The site on TreC, a protein from Twortvirinae, poses a problem of mixed chemistry. Acidic side chains lie among aliphatic and aromatic ones across a set of strands, with loops and helices alongside, so a binder has to cover nonpolar surface while leaving the nearby carboxylates either solvated or paired. The binder here is a nanobody of 126 residues. All the structures and binding effects that follow come from computation, and none has been measured.

The target sequence is: MYKLKGEISMITEKQNNIINVLENEGLEVDGSQGYYIIQDSEGHSITMDFVEDYYAEILDNDLRATTVSLDQEHLLLTEVLDALDYDFEEVL

The starting nanobody is: QVQLQESGGGLVQAGGSLRLSCAASGNIDRILFMGWYRQAPGKERELVASILLSGRAIYADSVKGRFTISRDNAKNTVYLQMNSLKPEDTAVYYCAANTGSTGYRSLSDEDAYNYWGQGTQVTVSS

This is the structural model for those sequences.
Amino acid sequence: MYKLKGEISMITEKQNNIINVLENEGLEVDGSQGYYIIQDSEGHSITMDFVEDYYAEILDNDLRATTVSLDQEHLLLTEVLDALDYDFEEVL
Amino acid sequence: QVQLQESGGGLVQAGGSLRLSCAASGNIDRILFMGWYRQAPGKERELVASILLSGRAIYADSVKGRFTISRDNAKNTVYLQMNSLKPEDTAVYYCAANTGSTGYRSLSDEDAYNYWGQGTQVTVSS
Repeated sequence: MYKLKGEISMITEKQNNIINVLENEGLEVDGSQGYYIIQDSEGHSITMDFVEDYYAEILDNDLRATTVSLDQEHLLLTEVLDALDYDFEEVL
Repeated sequence: QVQLQESGGGLVQAGGSLRLSCAASGNIDRILFMGWYRQAPGKERELVASILLSGRAIYADSVKGRFTISRDNAKNTVYLQMNSLKPEDTAVYYCAANTGSTGYRSLSDEDAYNYWGQGTQVTVSS
């Protein structure tokens, strides 16, 4: 069990580490029980689900999606940032 | 390599129901999302429904409330329950899957799916 924003949450240590990585990059992560809304400083938002303990599923409002293994924390961060800033990340 | 095999197509009267199945086989590590597309004569192929690994589903507006997509992850199988069928649902229905192609893509984009079935005909008579 891990605490998120003062709540007791039933997520794994690996899942909690992912949330910490995202928050350390300045993203707002709001949610519980494996379902989260991730928001950047410009107001863009996406959803993230933890699936089968080993995956994160990222989906936005335009029905674009990807799924990433939680063992690849840096790839997951990259995919979240790309999903929030798709138009700005085309060049790199 | 992944092979998709559709079944359950056929002829049905308007107002009737039909259930499509699509089983994936072959060298499967993980199927991330699966979906159904359809193509009516003279029309472009269009998304009908897609379902993510989590079980979250999306639907084309034309089928919302009538069709239900579901999946059995243990069997690598996706289902499309089609109720209240109309003649305009007549089409070849294709199963499609994504098995680890990374990249952030629209679920209605055919390029988001890297494996396709051969299609099954659904015909709805009046």

Numbering runs sequentially along each chain and follows no antibody scheme. In the starting model, the nanobody's CDR2 lies against the target strand carrying Glu57 and Leu59, its CDR3 makes backbone hydrogen bonds with Leu63 and Ala65, and its CDR1 reaches Glu52, Tyr55 and Thr67. Each variant is built from the working design, the best so far, and compared with it. Edits always refer to the nanobody.

The first variant combines Leu53Arg in CDR2 with Tyr104Phe and Leu107His in CDR3, and it ranks far worse. In the starting design, Leu53 rests against the target's Val51, Glu52 and Tyr55, Tyr104 hydrogen-bonds to its Asp60, and Leu107 lies on its Ala65. The edits remove a hydroxyl and make two nonpolar positions polar, any of which could be costly. The variant has no reliable pose, so its new contacts cannot be read.

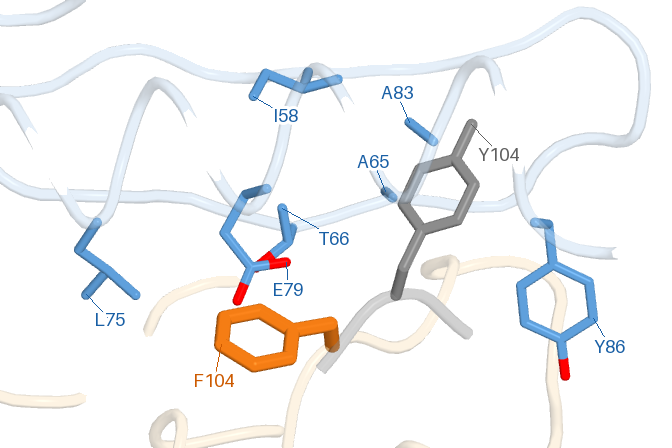
Tyr104Phe is overlaid on the earlier pose near the target's Ala65, Thr66 and Ala83, with the old side chain in gray, the new one in orange and target residues in blue. In every panel, a dashed line is a polar contact in that particular model; some don't hold up in repeat predictions, and the text doesn't count them.

With Arg30Tyr and Leu32Phe in CDR1 and Leu52Phe in CDR2, the modelled interface deteriorates. Arg30 had a salt bridge to the target's Glu52, Leu32 touched its Thr67, and Leu52 sat on its Glu57 and Leu59. Three aromatic rings may be more than this face can accommodate, but the complex is too uncertain to show which one matters.

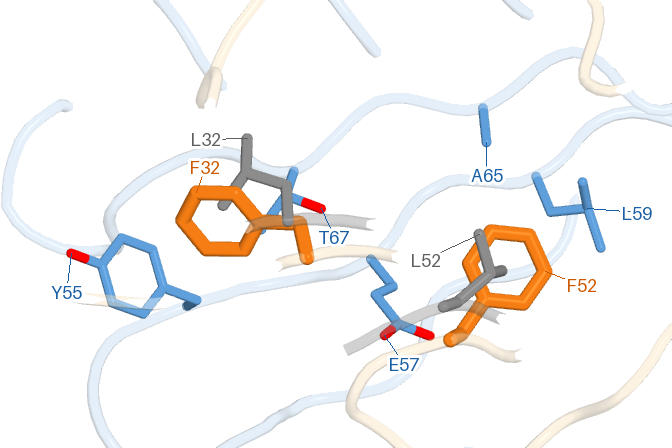
Leu52Phe and Leu32Phe are shown with the target's Tyr55, Glu57, Leu59, Ala65 and Thr67.

Leu52Lys, made alone, is predicted to be strongly deleterious. A lysine beside the target's Glu57 looks attractive on paper, yet no dependable binding mode emerges. The leucine also covers the target's Leu59, so I infer that nonpolar packing is worth more here than a possible ion pair.

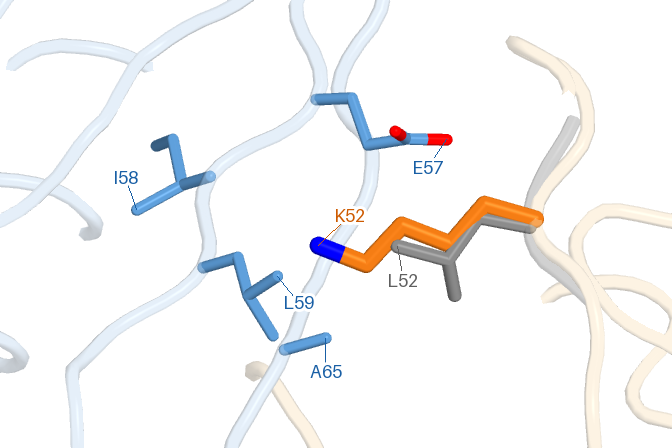
Leu52Lys is superimposed on the earlier pose beside the target's Glu57, Leu59 and Ala65.

A variant carrying Leu53Ser, Ile58Phe and, in CDR3, Gly103Lys scores far below the working design. Serine offers little to cover the target's Val51 and Tyr55, and phenylalanine adds bulk where the nanobody's Ile58 meets the target's Leu63. Lysine puts a long chain where glycine only grazed the target's Ala65, Thr66 and Glu79. Without a trustworthy pose, these remain candidate explanations.

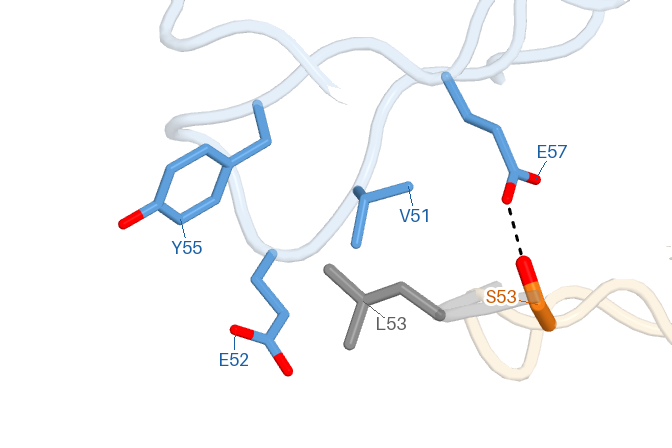
Leu53Ser is shown with the target's Val51, Glu52, Tyr55 and Glu57.

Next comes Tyr104Met on its own, and the modelled interface improves. Tyrosine hydrogen-bonded to the side chain and backbone of the target's Asp60 and lay against Arg64, Ala65, Thr66 and Ala83. Methionine gives up those bonds and settles among the target's Ile58, Leu59, Asp60, Arg64, Ala65 and Thr66. Its flexible, unbranched chain probably fits this recess better than a rigid ring does.

The rest of the interface shifts too. The nanobody's Ser54 gains contact with the target's Asp49, while Arg30 loses its salt bridge, Leu53 its contact with Tyr55 and Leu107 its contact with Ala65. Met104 joins the working design.

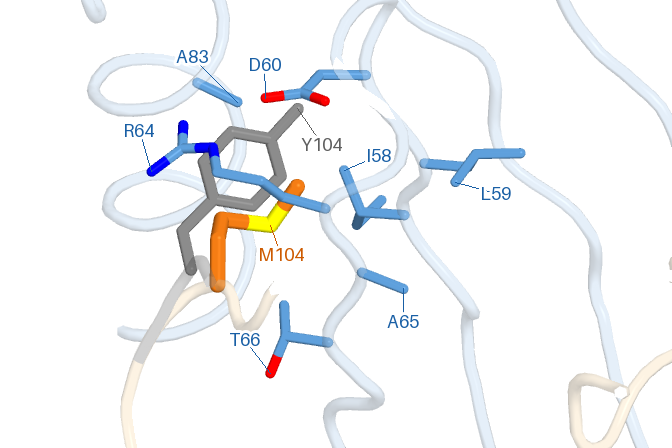
Tyr104Met is shown among the target's Ile58, Leu59, Asp60, Arg64, Ala65, Thr66 and Ala83.

Leu52Arg, together with Ser101Gly and Gly103Arg in CDR3, is far inferior by the score and cannot be placed with confidence. Leu52 now covers the target's Glu57, Leu59 and Ala65, and arginine may pose the same problem that lysine did. The other edits could contribute, since Gly103 makes a backbone hydrogen bond to the target's Thr66, and a glycine at 101, which hardly meets the target, could loosen the loop.

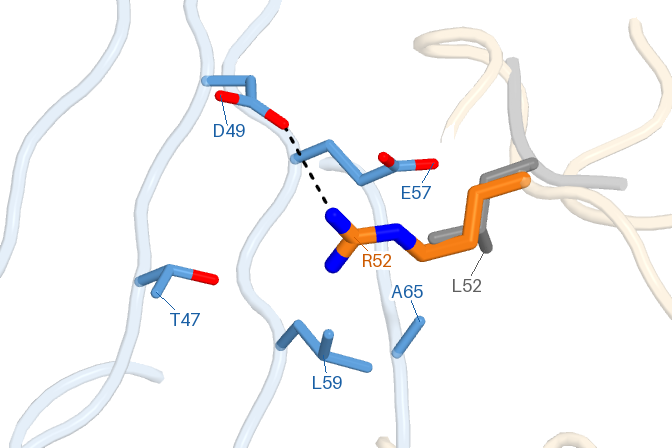
Leu52Arg is shown with the target's Thr47, Asp49, Glu57, Leu59 and Ala65.

The combination of Leu52Gly, Ser54Gly and Gly103Tyr also ranks far worse. It strips CDR2 of the leucine's packing and of the serine hydroxyl that bonds to the target's Glu57, while adding a ring close to the target's Thr66. Lost contacts and a floppier CDR2 are plausible causes, although the model settles on no clear arrangement.

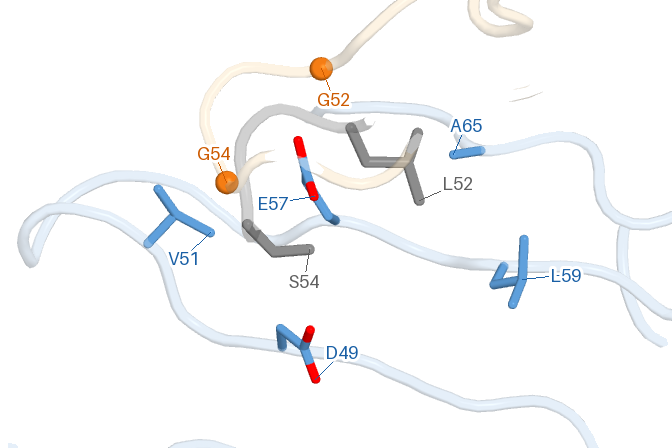
Ser54Gly and Leu52Gly are shown near the target's Asp49, Val51, Glu57, Leu59 and Ala65.

The single edit Leu107Phe scores far above the working design. Leucine's only steady contact had been a backbone hydrogen bond with the target's Leu63. Phenylalanine keeps that bond and spreads its ring over the target's Leu59, Leu63 and Ala65, and the nanobody's framework Asn73 regains a hydrogen bond to Glu52. The likely reason for the gain is that the backbone already holds this residue beside a nonpolar patch, which the larger side chain can now cover. Phe107 is carried forward.

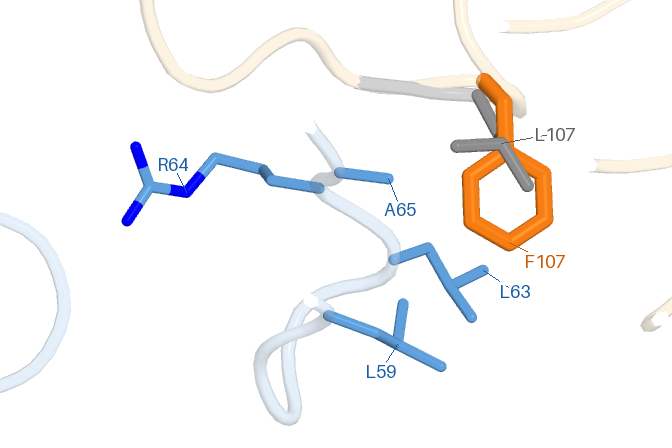
Leu107Phe is shown with the target's Leu59, Leu63, Arg64 and Ala65.

When Leu53Asp and Arg56Ile in CDR2 are joined by Ser108Asp in CDR3, the modelled interface deteriorates sharply, leaving no credible pose. Leu53 had been covering the target's Val51 and Tyr55, and Arg56 had paired with its Asp49 while leaning on Tyr35 and Leu59. Ser108 only brushed the target's Leu63. Removing a positive charge and adding two negative ones probably suits this acidic surface poorly.

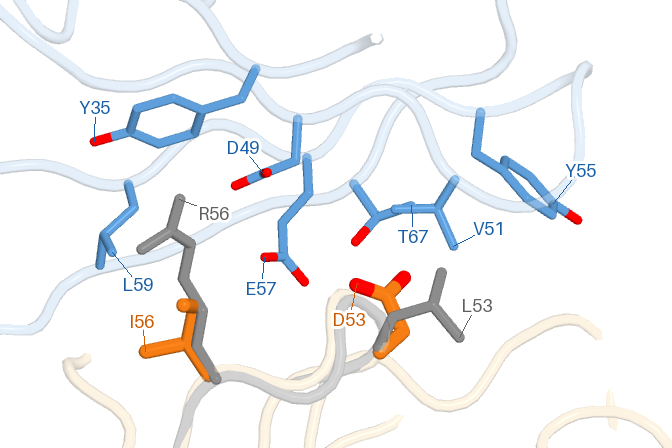
Leu53Asp and Arg56Ile are laid over the earlier pose with the target's Tyr35, Asp49, Val51, Tyr55 and Leu59.

Leu52Phe returns, this time alone, and ranks far worse. The side chain is still hydrophobic, yet the model no longer finds a convincing complex. Taken with the lysine result, this suggests that the space against the target's Glu57, Leu59 and Ala65 selects for leucine's size and shape as well as its nonpolar character.

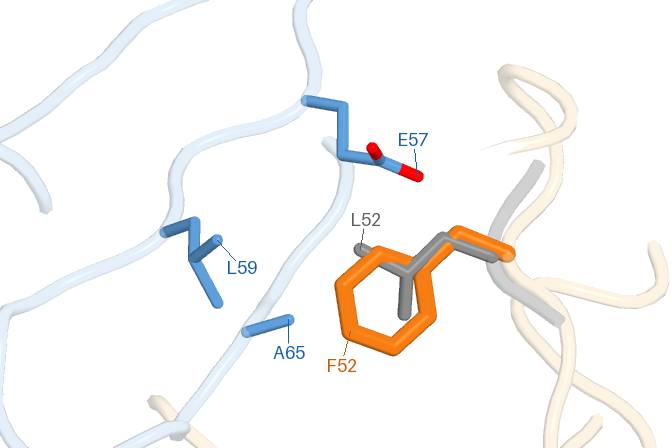
Leu52Phe is shown beside the target's Glu57, Leu59 and Ala65.

Ser106Arg, in CDR3, is predicted to be neutral. Serine scarcely reached the target's Asp62, Leu63 and Arg64, whereas arginine forms a salt bridge with Asp62, hydrogen-bonds to its backbone and lies along Leu63 and Arg64. However, it also brings its charge close to that of Arg64, and the nanobody's Phe107 loses contact with Leu59. Gains and losses may cancel, and the working design keeps its serine.

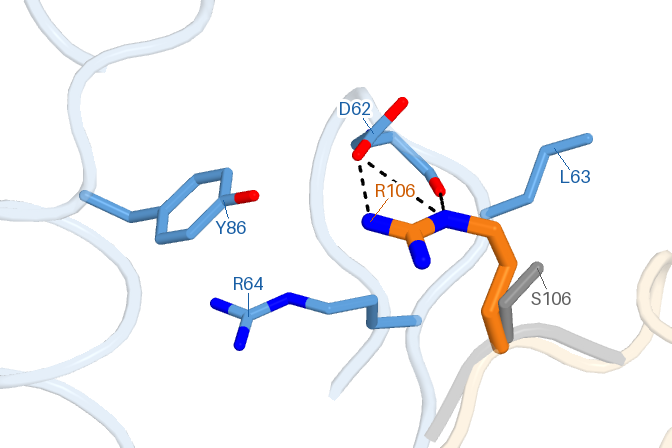
Ser106Arg is shown with the target's Asp62, Leu63, Arg64 and Tyr86.

Leu53Gly, Ile58Tyr and Met104Val together are predicted to be strongly deleterious. Glycine has nothing to lay on the target's Val51 and Tyr55, and tyrosine enlarges the residue facing its Leu63. Valine, short and branched, probably cannot fill the recess that methionine occupies, which by now includes the target's Ala83. The pose is unresolved, and the three effects cannot be separated.

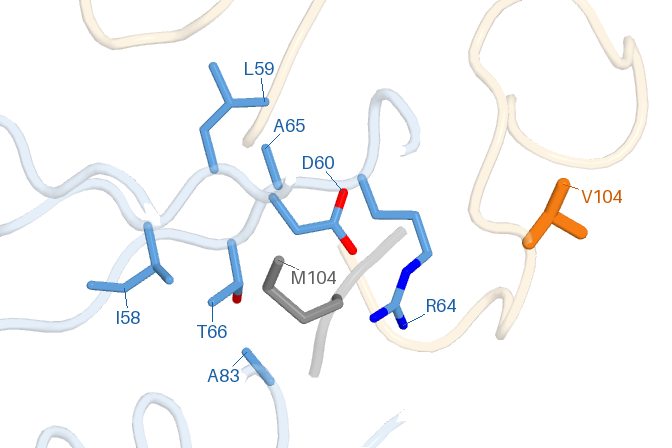
Met104Val is overlaid on the earlier pose among the target's Ile58, Leu59, Asp60, Arg64, Ala65, Thr66 and Ala83.

A variant with Arg30Leu in CDR1 and Ser101Pro and Thr102Val in CDR3 is superior by the score. Leu30 touches the target's Tyr55 and Thr67, just as the arginine did once its salt bridge was gone. Pro101, like the serine before it, has no lasting contact, though it may stiffen the loop. Thr102 had none either, but valine, with a methyl in place of the hydroxyl, nestles against the target's Val68 and its helical Leu75 and Glu79. Meanwhile the nanobody's Gly103 loses a backbone hydrogen bond to Glu79. The new packing is a tempting explanation, but no variant isolates it, and all three edits enter the working design.

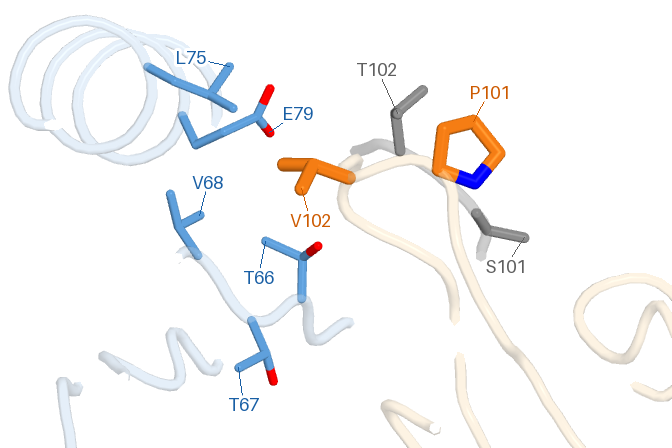
Thr102Val and Ser101Pro are shown near the target's Thr66, Thr67, Val68, Leu75 and Glu79.

Leu52Met, Leu53Asn and Arg56Trp, all in CDR2, give a variant that scores far below the working design. The edits change the shape facing the target's Glu57 and Ala65, put an amide against its Val51, and remove the charge that pairs with its Asp49. Any of these could unseat the loop, and the prediction is too uncertain to say which does.

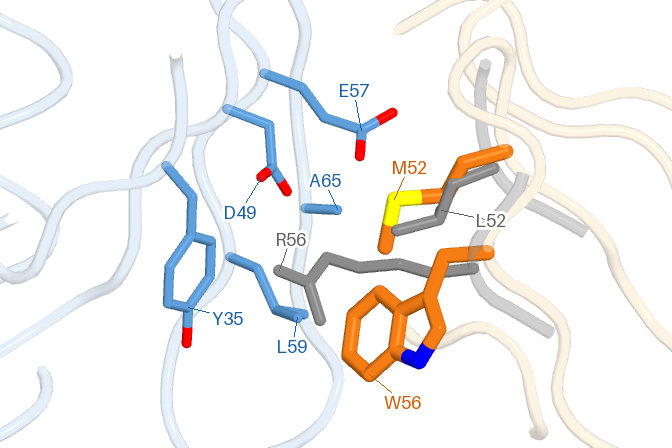
Arg56Trp and Leu52Met are superimposed on the earlier pose with the target's Tyr35, Asp49, Glu57, Leu59 and Ala65.

With Asn98Asp, Ser106Arg and Asp111Glu in CDR3, the ranking is essentially unchanged. Positions 98 and 111 make no persistent contact before or after. Arg106 again pairs with the target's Asp62 and lies along Leu63 and Arg64; elsewhere, the nanobody's Arg56 picks up Leu59 and its Phe107 loses Ala65. A salt bridge at this edge may gain little over solvation by water, and the edits are not kept.

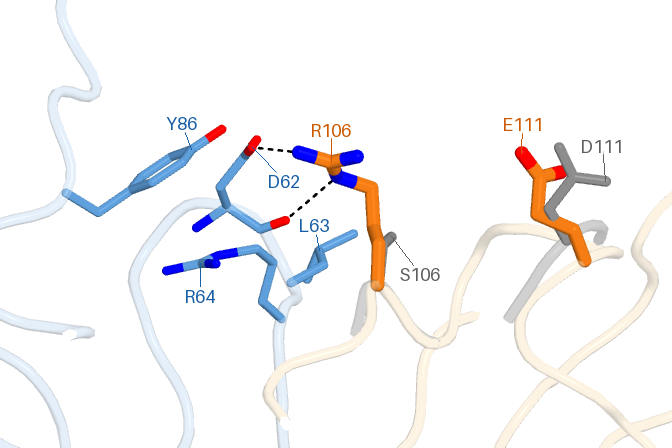
Ser106Arg and Asp111Glu are shown with the target's Asp62, Leu63, Arg64 and Tyr86.

The set Arg56Lys, Gly103Tyr and Ser106Gly is far inferior by the score, with no well-defined pose. Lysine keeps the charge but lacks the flat guanidinium group of arginine, which pairs with the target's Asp49 and lies beside Tyr35. Tyrosine may crowd the spot where Gly103 bonds to the target's Thr66, and glycine may loosen CDR3 at the lightly engaged position 106. The loss cannot be assigned to any one of them.

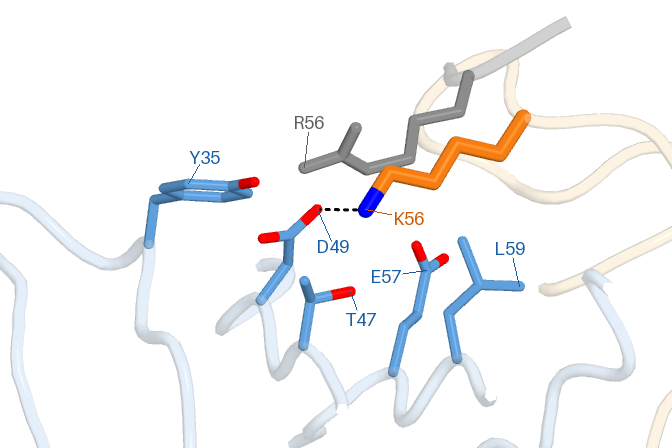
Arg56Lys is shown with the target's Tyr35, Thr47, Asp49, Glu57 and Leu59.

The best design overall therefore carries Arg30Leu, Ser101Pro, Thr102Val, Tyr104Met and Leu107Phe. It ranks far better than the starting nanobody, and its interface is modelled with confidence.

Its sequence is: QVQLQESGGGLVQAGGSLRLSCAASGNIDLILFMGWYRQAPGKERELVASILLSGRAIYADSVKGRFTISRDNAKNTVYLQMNSLKPEDTAVYYCAANTGPVGMRSFSDEDAYNYWGQGTQVTVSS

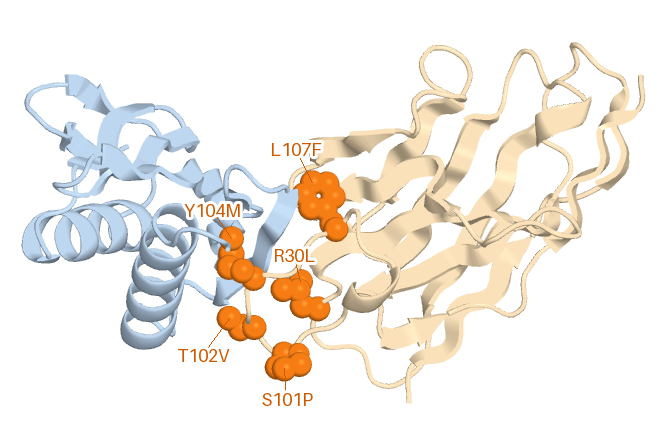
The whole final complex is shown with the target in pale blue, the nanobody in pale orange and the side chains that differ from the start as orange spheres.

For this target, the predictions favor well-fitted nonpolar side chains on a CDR3 held by backbone hydrogen bonds from positions 103, 105 and 107 to the target's Thr66, Ala65 and Leu63. The clearest evidence supports a flexible methionine at 104, in the recess between the target's Ile58 and Ala83, and an aromatic ring at 107, over its Leu59, Leu63 and Ala65. Valine at 102, proline at 101 and leucine at 30 are favored as a group.

In CDR2, the predictions favor keeping leucine at 52, where lysine and phenylalanine each score far lower on their own. They also favor leaving Leu53 on the target's Val51, Ser54 bonded to its Glu57, Arg56 paired with its Asp49 and Ile58 on its Leu63, and keeping glycine at 103 in CDR3, although these positions were only ever changed in combination. The thing to avoid is trading fitted packing for charge or bulk merely because an acidic residue or a nonpolar patch is nearby. Even a well-formed salt bridge, such as that from position 106 to the target's Asp62, brings no predicted gain.